# Interface substitutions in a minibinder against a DsbA family protein

## The starting design and its site

The starting design is a 74-residue minibinder that lays helices 1 and 3 against a helix and nearby loops of its target, a DsbA family protein from Lactobacillaceae.

Target sequence, possibly one domain of the protein: MAEIPINDHDTLNLGNPNAPHQLTVVMNLSCRYCKQWWRRNFKTIQSAMDAGRLALHIKFWTVNKPALLIGNIAHQFIDFKHPEMAFEFVKKLIQNQNDFKRYSVEAVPKYLQSEYGVVTHNDDSDIINTTLELKSAGVRGIPTIIIDGNWHDSYHYRLPEL

Starting design: ETIYEKFLRIAGLILKLNPDNEEIQKTAKDMMKLIRRIEKDPGGMTEAEIKELFLKYLRPLMKIVYAASNDAYQ

In silico complex, binder last:
């Protein structure tokens, strides 16, 4: 497996960047299995970040599949340059995934603007480029979890205590 | 990075990821030819207009590429 590109323009970076543990998660905001994995592991992630023991890097998977189209649009609204605010948006959207997935692709931008106060920051070429780079690095699906260089491609995978 | 460099890099990734797909190979190479022609003579187009033109080519190409994607947890 090649190395996942980590940067400030298409990666949501949180926690202490020099932390002993490094976690990269590849997800789509409308993916049901990504939500399930996130819910099971969130307390571990947040606790480790609060303690300075974990850096979190989130990459967004954008593919033309019906179940993911709504998430693809939501990825355009992530402000990678303001990661703490972007993380609050991402956390809330995952928590409210069932509600936001009820909107059509035509209606969801206004819903996101009205309910979350967000605007677009990324266009089609940005989110396409990110996914092509992820595919080139060896990502084949979501969620993909990379903890301390170790790759896991099952939403059943549980993070160890960090 | 210029807009031309970005879209040439995207086309190159598509070619690398789909070496045996003749439709993708031809379409991505045609897109690269267009990008290089416009780069030499943008004809007074704004960066936003050039970007939108390239997205017209990229969107149908990416539909073909994404349709071949196999997401284990979709």

None of these designs has been made or assayed, and all structures and outcomes are computed predictions.

The target helix presents a nonpolar patch, I128 and L132, among polar and charged residues. Binder I10, L13, I14 and L17 gather around L132 from helix 1, while L58 and M62 meet I128 from helix 3. Around them, binder K6, R9, K51 and R59 form salt bridges with target D126, E133, D123 and D124, respectively. Binder Y66 reaches the target loop containing V63 and N64.

Each mutant carries substitutions in the binder and is compared with its parent, the best design up to that point.

## The binder helices along the target helix

L17K ranks far lower than the parent. On helix 1, L17 rests against target L132, K135 and S136, and the mutant cannot be placed reliably on the target. A plausible reading is that lysine brings an unwelcome charge next to nonpolar L132 and positive K135.

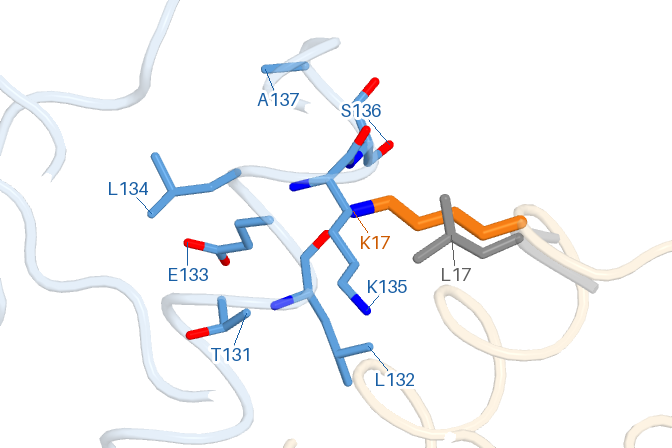
L17K overlaid on the parent's pose near target L132, K135 and S136, with the old side chain gray, the new one orange and target residues blue. Only one of the repeated predictions is pictured each time, with dashes for its possible hydrogen bonds; a bond that most other predictions lack is treated as absent in the text.

The combination of K16E, L17M and L58A is predicted to be damaging. In the parent, K16 hydrogen-bonds to target S136, L17 covers L132, and L58 contacts I128. Alanine probably leaves I128 less covered, but the mutant's position is uncertain and the three effects cannot be separated.

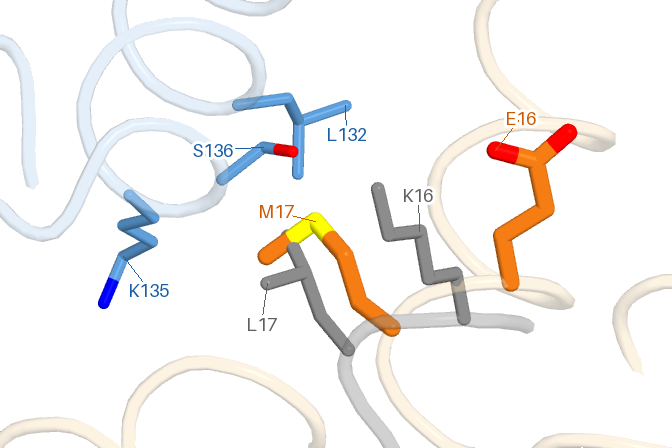
L17M and K16E beside target L132, K135 and S136.

With L17Q, R59E and Y66G, the design is a poorer predicted binder. Glutamine makes a nonpolar contact polar, glutamate puts a like charge where R59 pairs with target D124, and glycine removes the ring that lies against target T62, V63, N64 and T131. Any of these could contribute, and no dependable model of the complex distinguishes them.

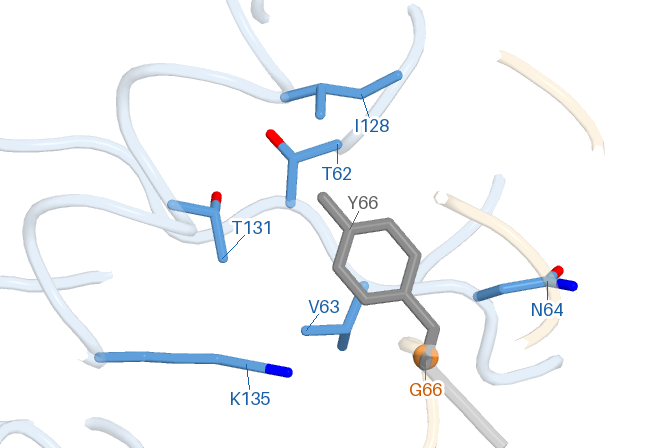
Y66G overlaid on the parent's pose, with target T62, V63, N64 and T131.

F7R is predicted to diminish binding. F7, on helix 1, touches target S125 in the parent, whereas the arginine's contacts are unresolved. A flexible, charged chain may be a poor replacement for the ring's nonpolar bulk.

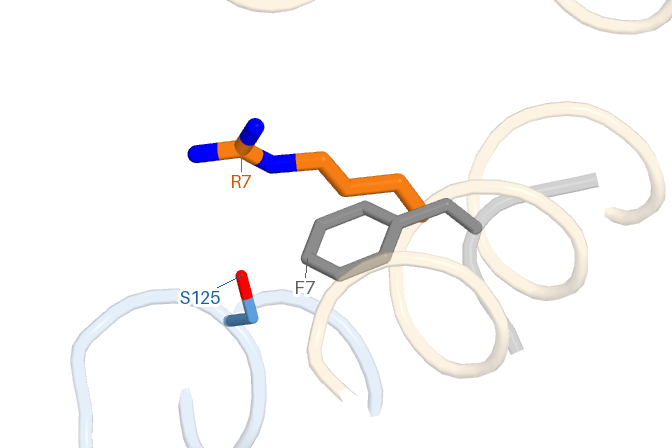
F7R beside target S125.

The V65M mutant ranks lower. V65 sits on helix 3 and only grazes target K135, and the mutant has no well-defined placement. The contacts do not explain this result.

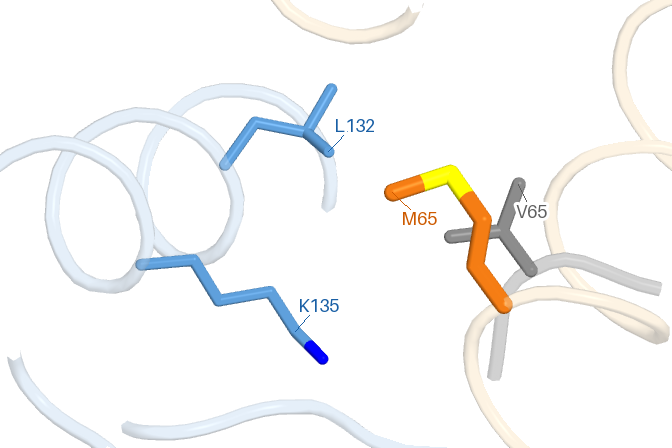
V65M near target L132 and K135.

I10V is a much poorer predicted binder. I10 lies in the middle of helix 1's binding face, against target S125, N129 and L132. Valine keeps the branched, nonpolar character but is one carbon smaller. Although the new complex cannot be modelled with confidence, so large an effect suggests that a close fit matters here.

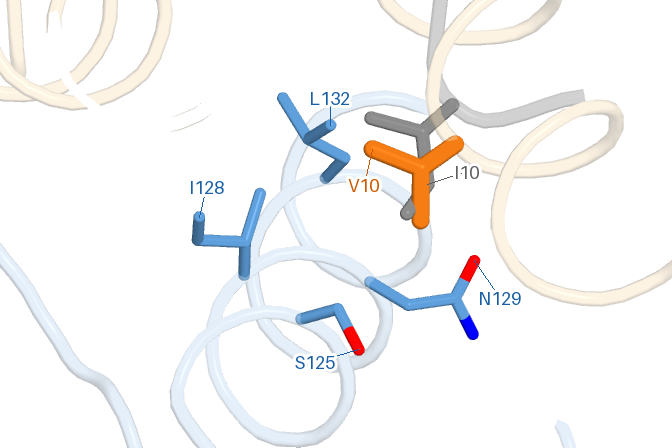
I10V among target S125, I128, N129 and L132.

## The polar rim and the neighbouring loops

Together, F7Y, R9Q and K16S rank lower than the parent. Along helix 1, they add a hydroxyl to the ring facing target S125, remove the charge paired with E133, and shorten the side chain that reaches S136. Weaker polar contacts are a possible cause, but the binding arrangement is unclear and no substitution is isolated.

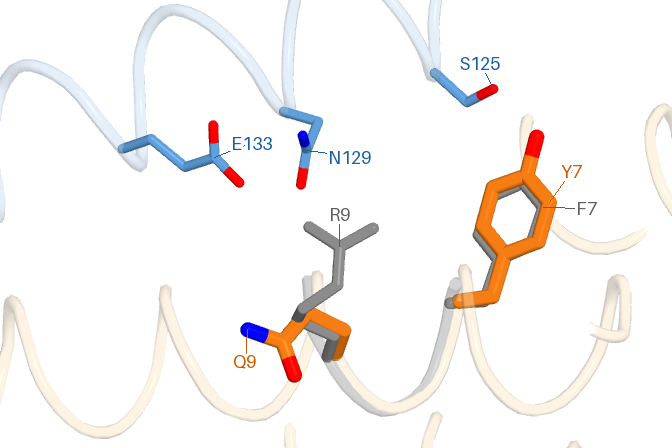
R9Q and F7Y overlaid on the parent's pose, with target S125, N129 and E133.

The mutant carrying K6F, F7M and K16A is predicted to be severely damaged in its binding. The parent's K6 hydrogen-bonds to target S125 and pairs with D126, while K16 bonds to S136. Neither phenylalanine nor alanine can supply these side-chain interactions, and methionine changes the shape facing S125. Without a trustworthy pose, the loss can be assigned only to the set.

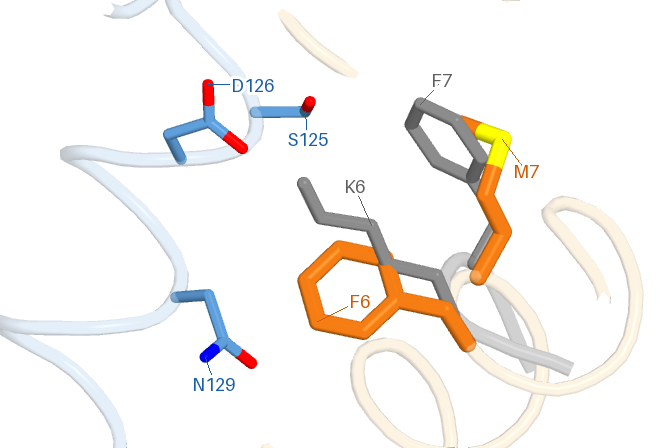
K6F and F7M overlaid on the parent's pose, with target S125, D126 and N129.

Combining K51D, Y66W and Q74F gives a poorer predicted binder. In the parent, K51 pairs with target D123, Y66 lies on the V63 loop, and terminal Q74 touches target K65 and L68. Aspartate could repel D123, and the other two substitutions add aromatic bulk. The mutant's placement is too uncertain to show which matters.

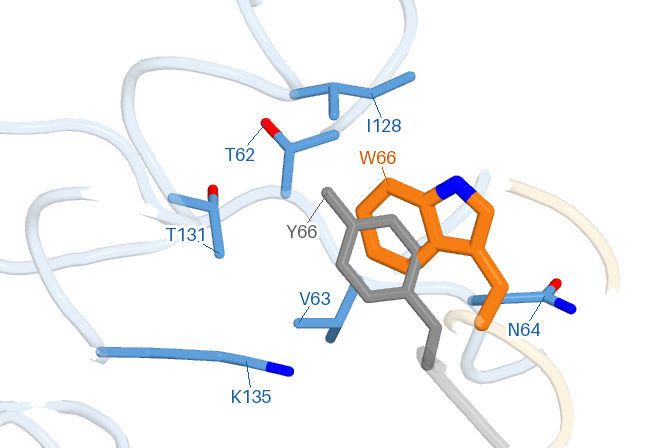
Y66W near target T62, V63, N64 and T131.

R9F alone is predicted to diminish binding sharply. R9 hydrogen-bonds to target N129 and forms a salt bridge with E133, and no reliable complex emerges after the change. The likely problem is a nonpolar ring at a position that needs to offer a polar partner to E133.

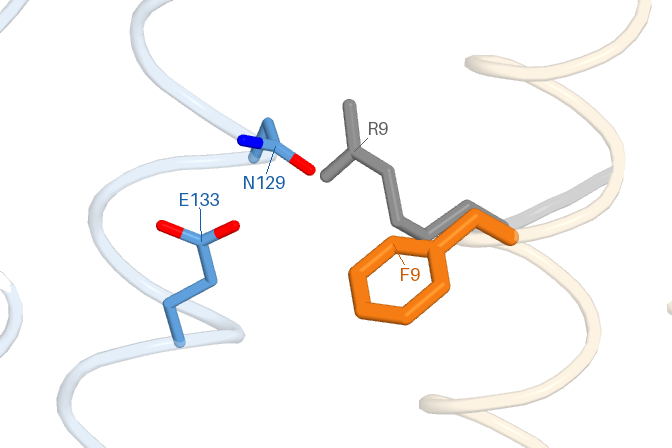
R9F overlaid on the parent's pose, with target N129 and E133.

L17I, L58Y and Y66H together rank far lower. They move the side-chain branch beside target L132, put a larger ring against I128, and present a smaller, more polar ring to the V63 loop. Disturbed packing is a reasonable inference, though the new contacts and each substitution's share are unknown.

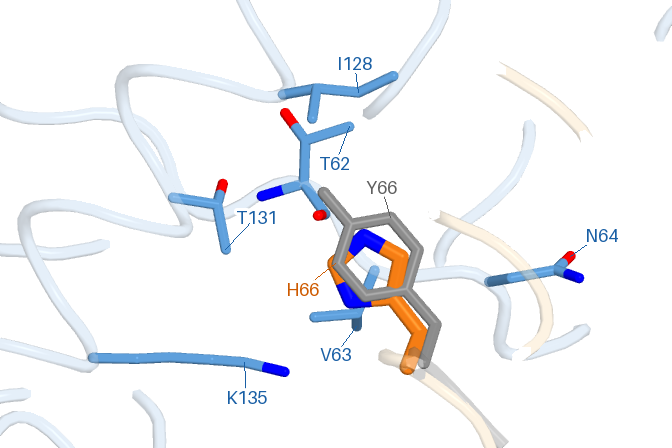
Y66H overlaid on the parent's pose, with target T62, V63, N64 and T131.

## The ends of helices 1 and 3

Y66W on its own is predicted to boost binding greatly, and this mutant becomes the parent. Tryptophan keeps the contacts with target V63 and N64 but gives up those with T62 and T131, including tyrosine's hydrogen bond to the T62 backbone. Elsewhere, binder L58 gains a contact with target S125, Y73 gains one with target L68, and D71 shifts its packing from target K65 to V63.

The broader ring may seat the end of helix 3 better against the loop, outweighing the lost hydrogen bond. The result also implicates K51D, Q74F or both in the lower rank of the earlier mutant containing Y66W.

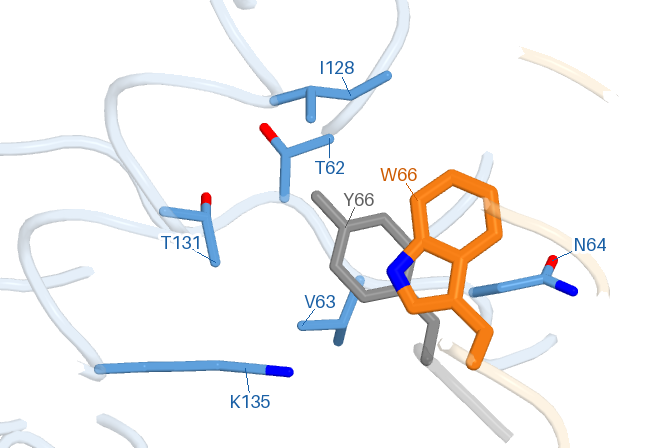
Y66W with target T62, V63, N64, I128 and T131.

Adding F7L, L17Y and Q74M to this parent is predicted to be highly damaging. The side chain facing target S125 shrinks, and the one facing L132, K135 and S136 grows. Q74 in this parent shares a backbone-to-backbone hydrogen bond with target I142, which methionine could in principle retain. Crowding at position 17 is one possibility, but no credible pose is available to check it.

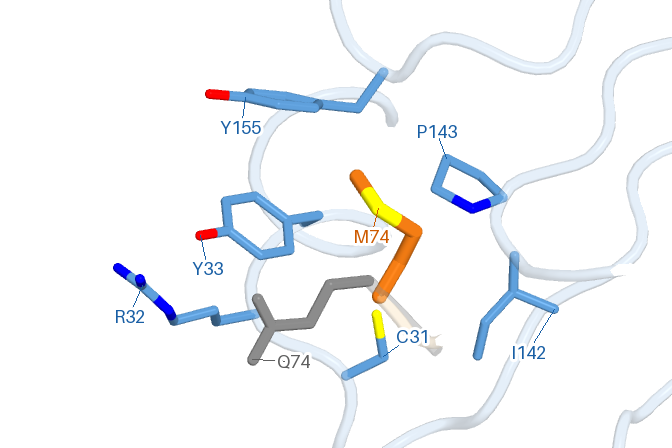
Q74M near target C31, Y33, I142, P143 and Y155.

W66L ranks far below the parent. The indole that rests on target V63 and N64 is gone, and the binder's position becomes uncertain. Since leucine is also nonpolar, the loop appears to favor a broad aromatic surface over hydrophobicity alone.

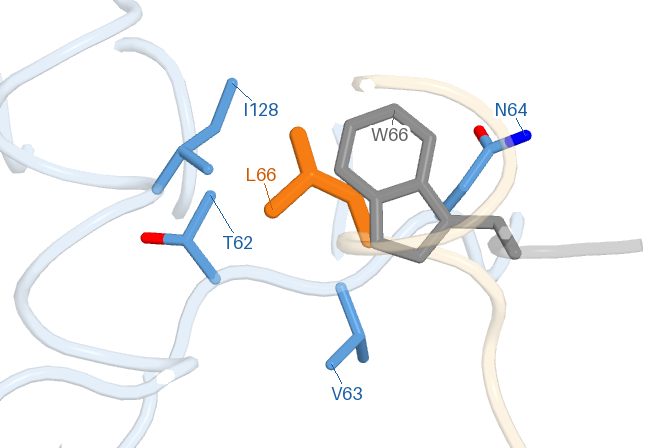
W66L overlaid on the parent's pose, with target T62, V63, N64 and I128.

K16Y yields a much poorer predicted binder. Lysine's hydrogen bond to target S136 disappears, and tyrosine only brushes target M1 and S136. The binder's C-terminal end also loses contacts: D71 with target V63, Y73 with L68, and Q74 with the I142 backbone. A change on helix 1 may therefore affect how distant parts of the binder sit.

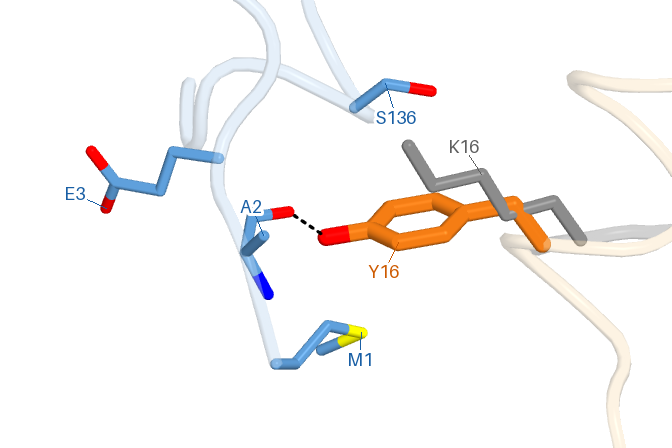
K16Y near target M1, A2, E3 and S136.

## The target helix and its charged flanks

The set K6H, R9H and S69E is predicted to be advantageous, and it is carried forward with W66 as the new parent. H6 loses lysine's salt bridges, which in the preceding parent reach target D123 and D126, but keeps the hydrogen bond to S125 and lies against S125 and N129. H9 hydrogen-bonds to target E133, replacing arginine's salt bridge there and dropping its bond to N129.

On helix 3, S69 scarcely reaches target K135, whereas E69 forms a salt bridge with it. Binder D71 loses its own bridge to K135 and its contact with V63, and Y73 leaves target L68. Compact polar contacts and a better-placed partner for K135 could both help, but no single substitution can be credited.

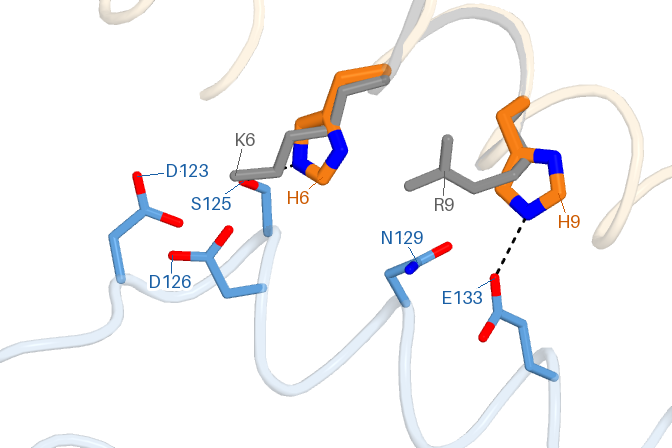
K6H and R9H with target D123, S125, D126, N129 and E133.

The H9N, L13I and I14L mutant ranks far lower. N9 makes only glancing contact with target E133, losing the hydrogen bond. I13 retains L132 and E133 and adds S136, while L14 still meets L132. The binder shifts, however, so that W66 gains target I128 and L17 parts from L132. The lost bond, the altered branching or both may be responsible.

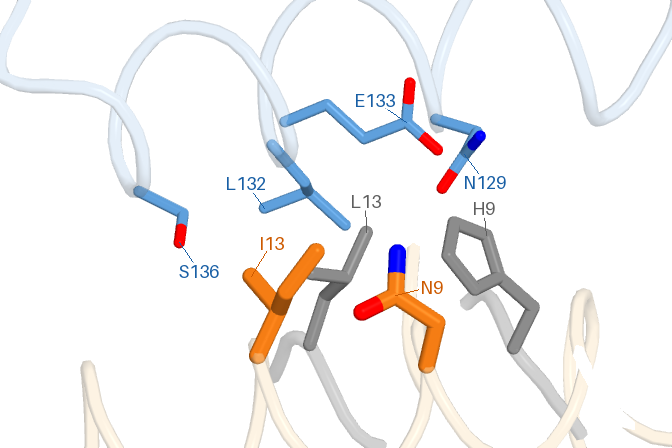
L13I and H9N with target N129, L132, E133 and S136.

R59H is predicted to be tolerated, ranking about level with the parent, which is retained. On helix 3, arginine's salt bridge to target D124 becomes a hydrogen bond from histidine. This suggests that D124 can be satisfied by a polar partner without a full positive charge.

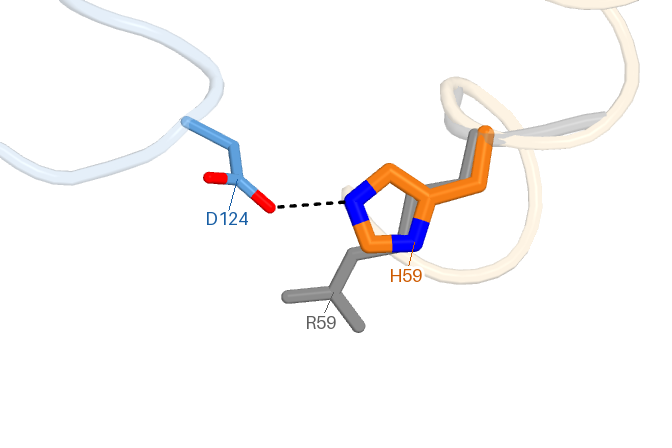
R59H beside target D124.

## The interface as a whole

The best design carries K6H, R9H, Y66W and S69E. It ranks far higher than the starting design, and its interface is predicted with confidence.

Final design: ETIYEHFLHIAGLILKLNPDNEEIQKTAKDMMKLIRRIEKDPGGMTEAEIKELFLKYLRPLMKIVWAAENDAYQ

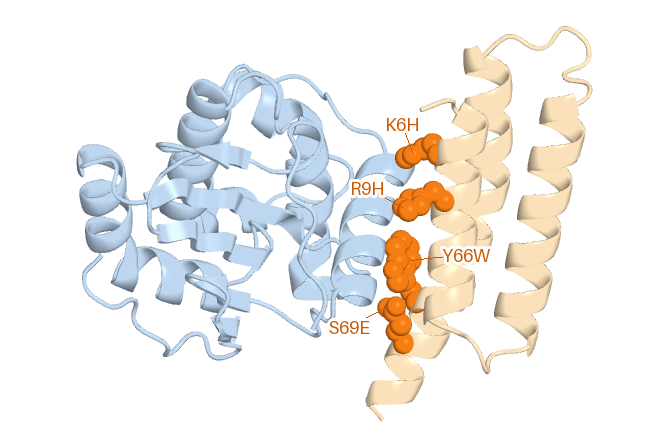
The final complex, with the target pale blue, the binder pale orange and the side chains that differ from the start as orange spheres.

The predictions favor a closely fitted nonpolar face along the target helix. Binder F7, I10 and L55 lie over target S125, binder L13, I14 and L17 cover L132, and binder L58 and M62 cover I128. Shortening I10 or putting a positive charge at position 7 or 17 is disfavored, as is methionine at peripheral position 65. The case for the other core residues rests on contacts or combined substitutions. At position 66, against the target's N64 loop, tryptophan is strongly preferred to tyrosine or leucine.

Around this core, the predictions favor polar partners. Histidines at 6 and 9, bonding to target S125 and E133, are supported as a group with glutamate at 69, opposite K135. Arginine or histidine serves at 59 against target D124, and K51 remains paired with D123. Lysine is worth keeping at 16, although its bond to S136 is not among the final model's contacts. Phenylalanine at 9 and tyrosine at 16 are best avoided, as, on the weaker evidence of combined substitutions, are acidic residues facing target D123 and D124.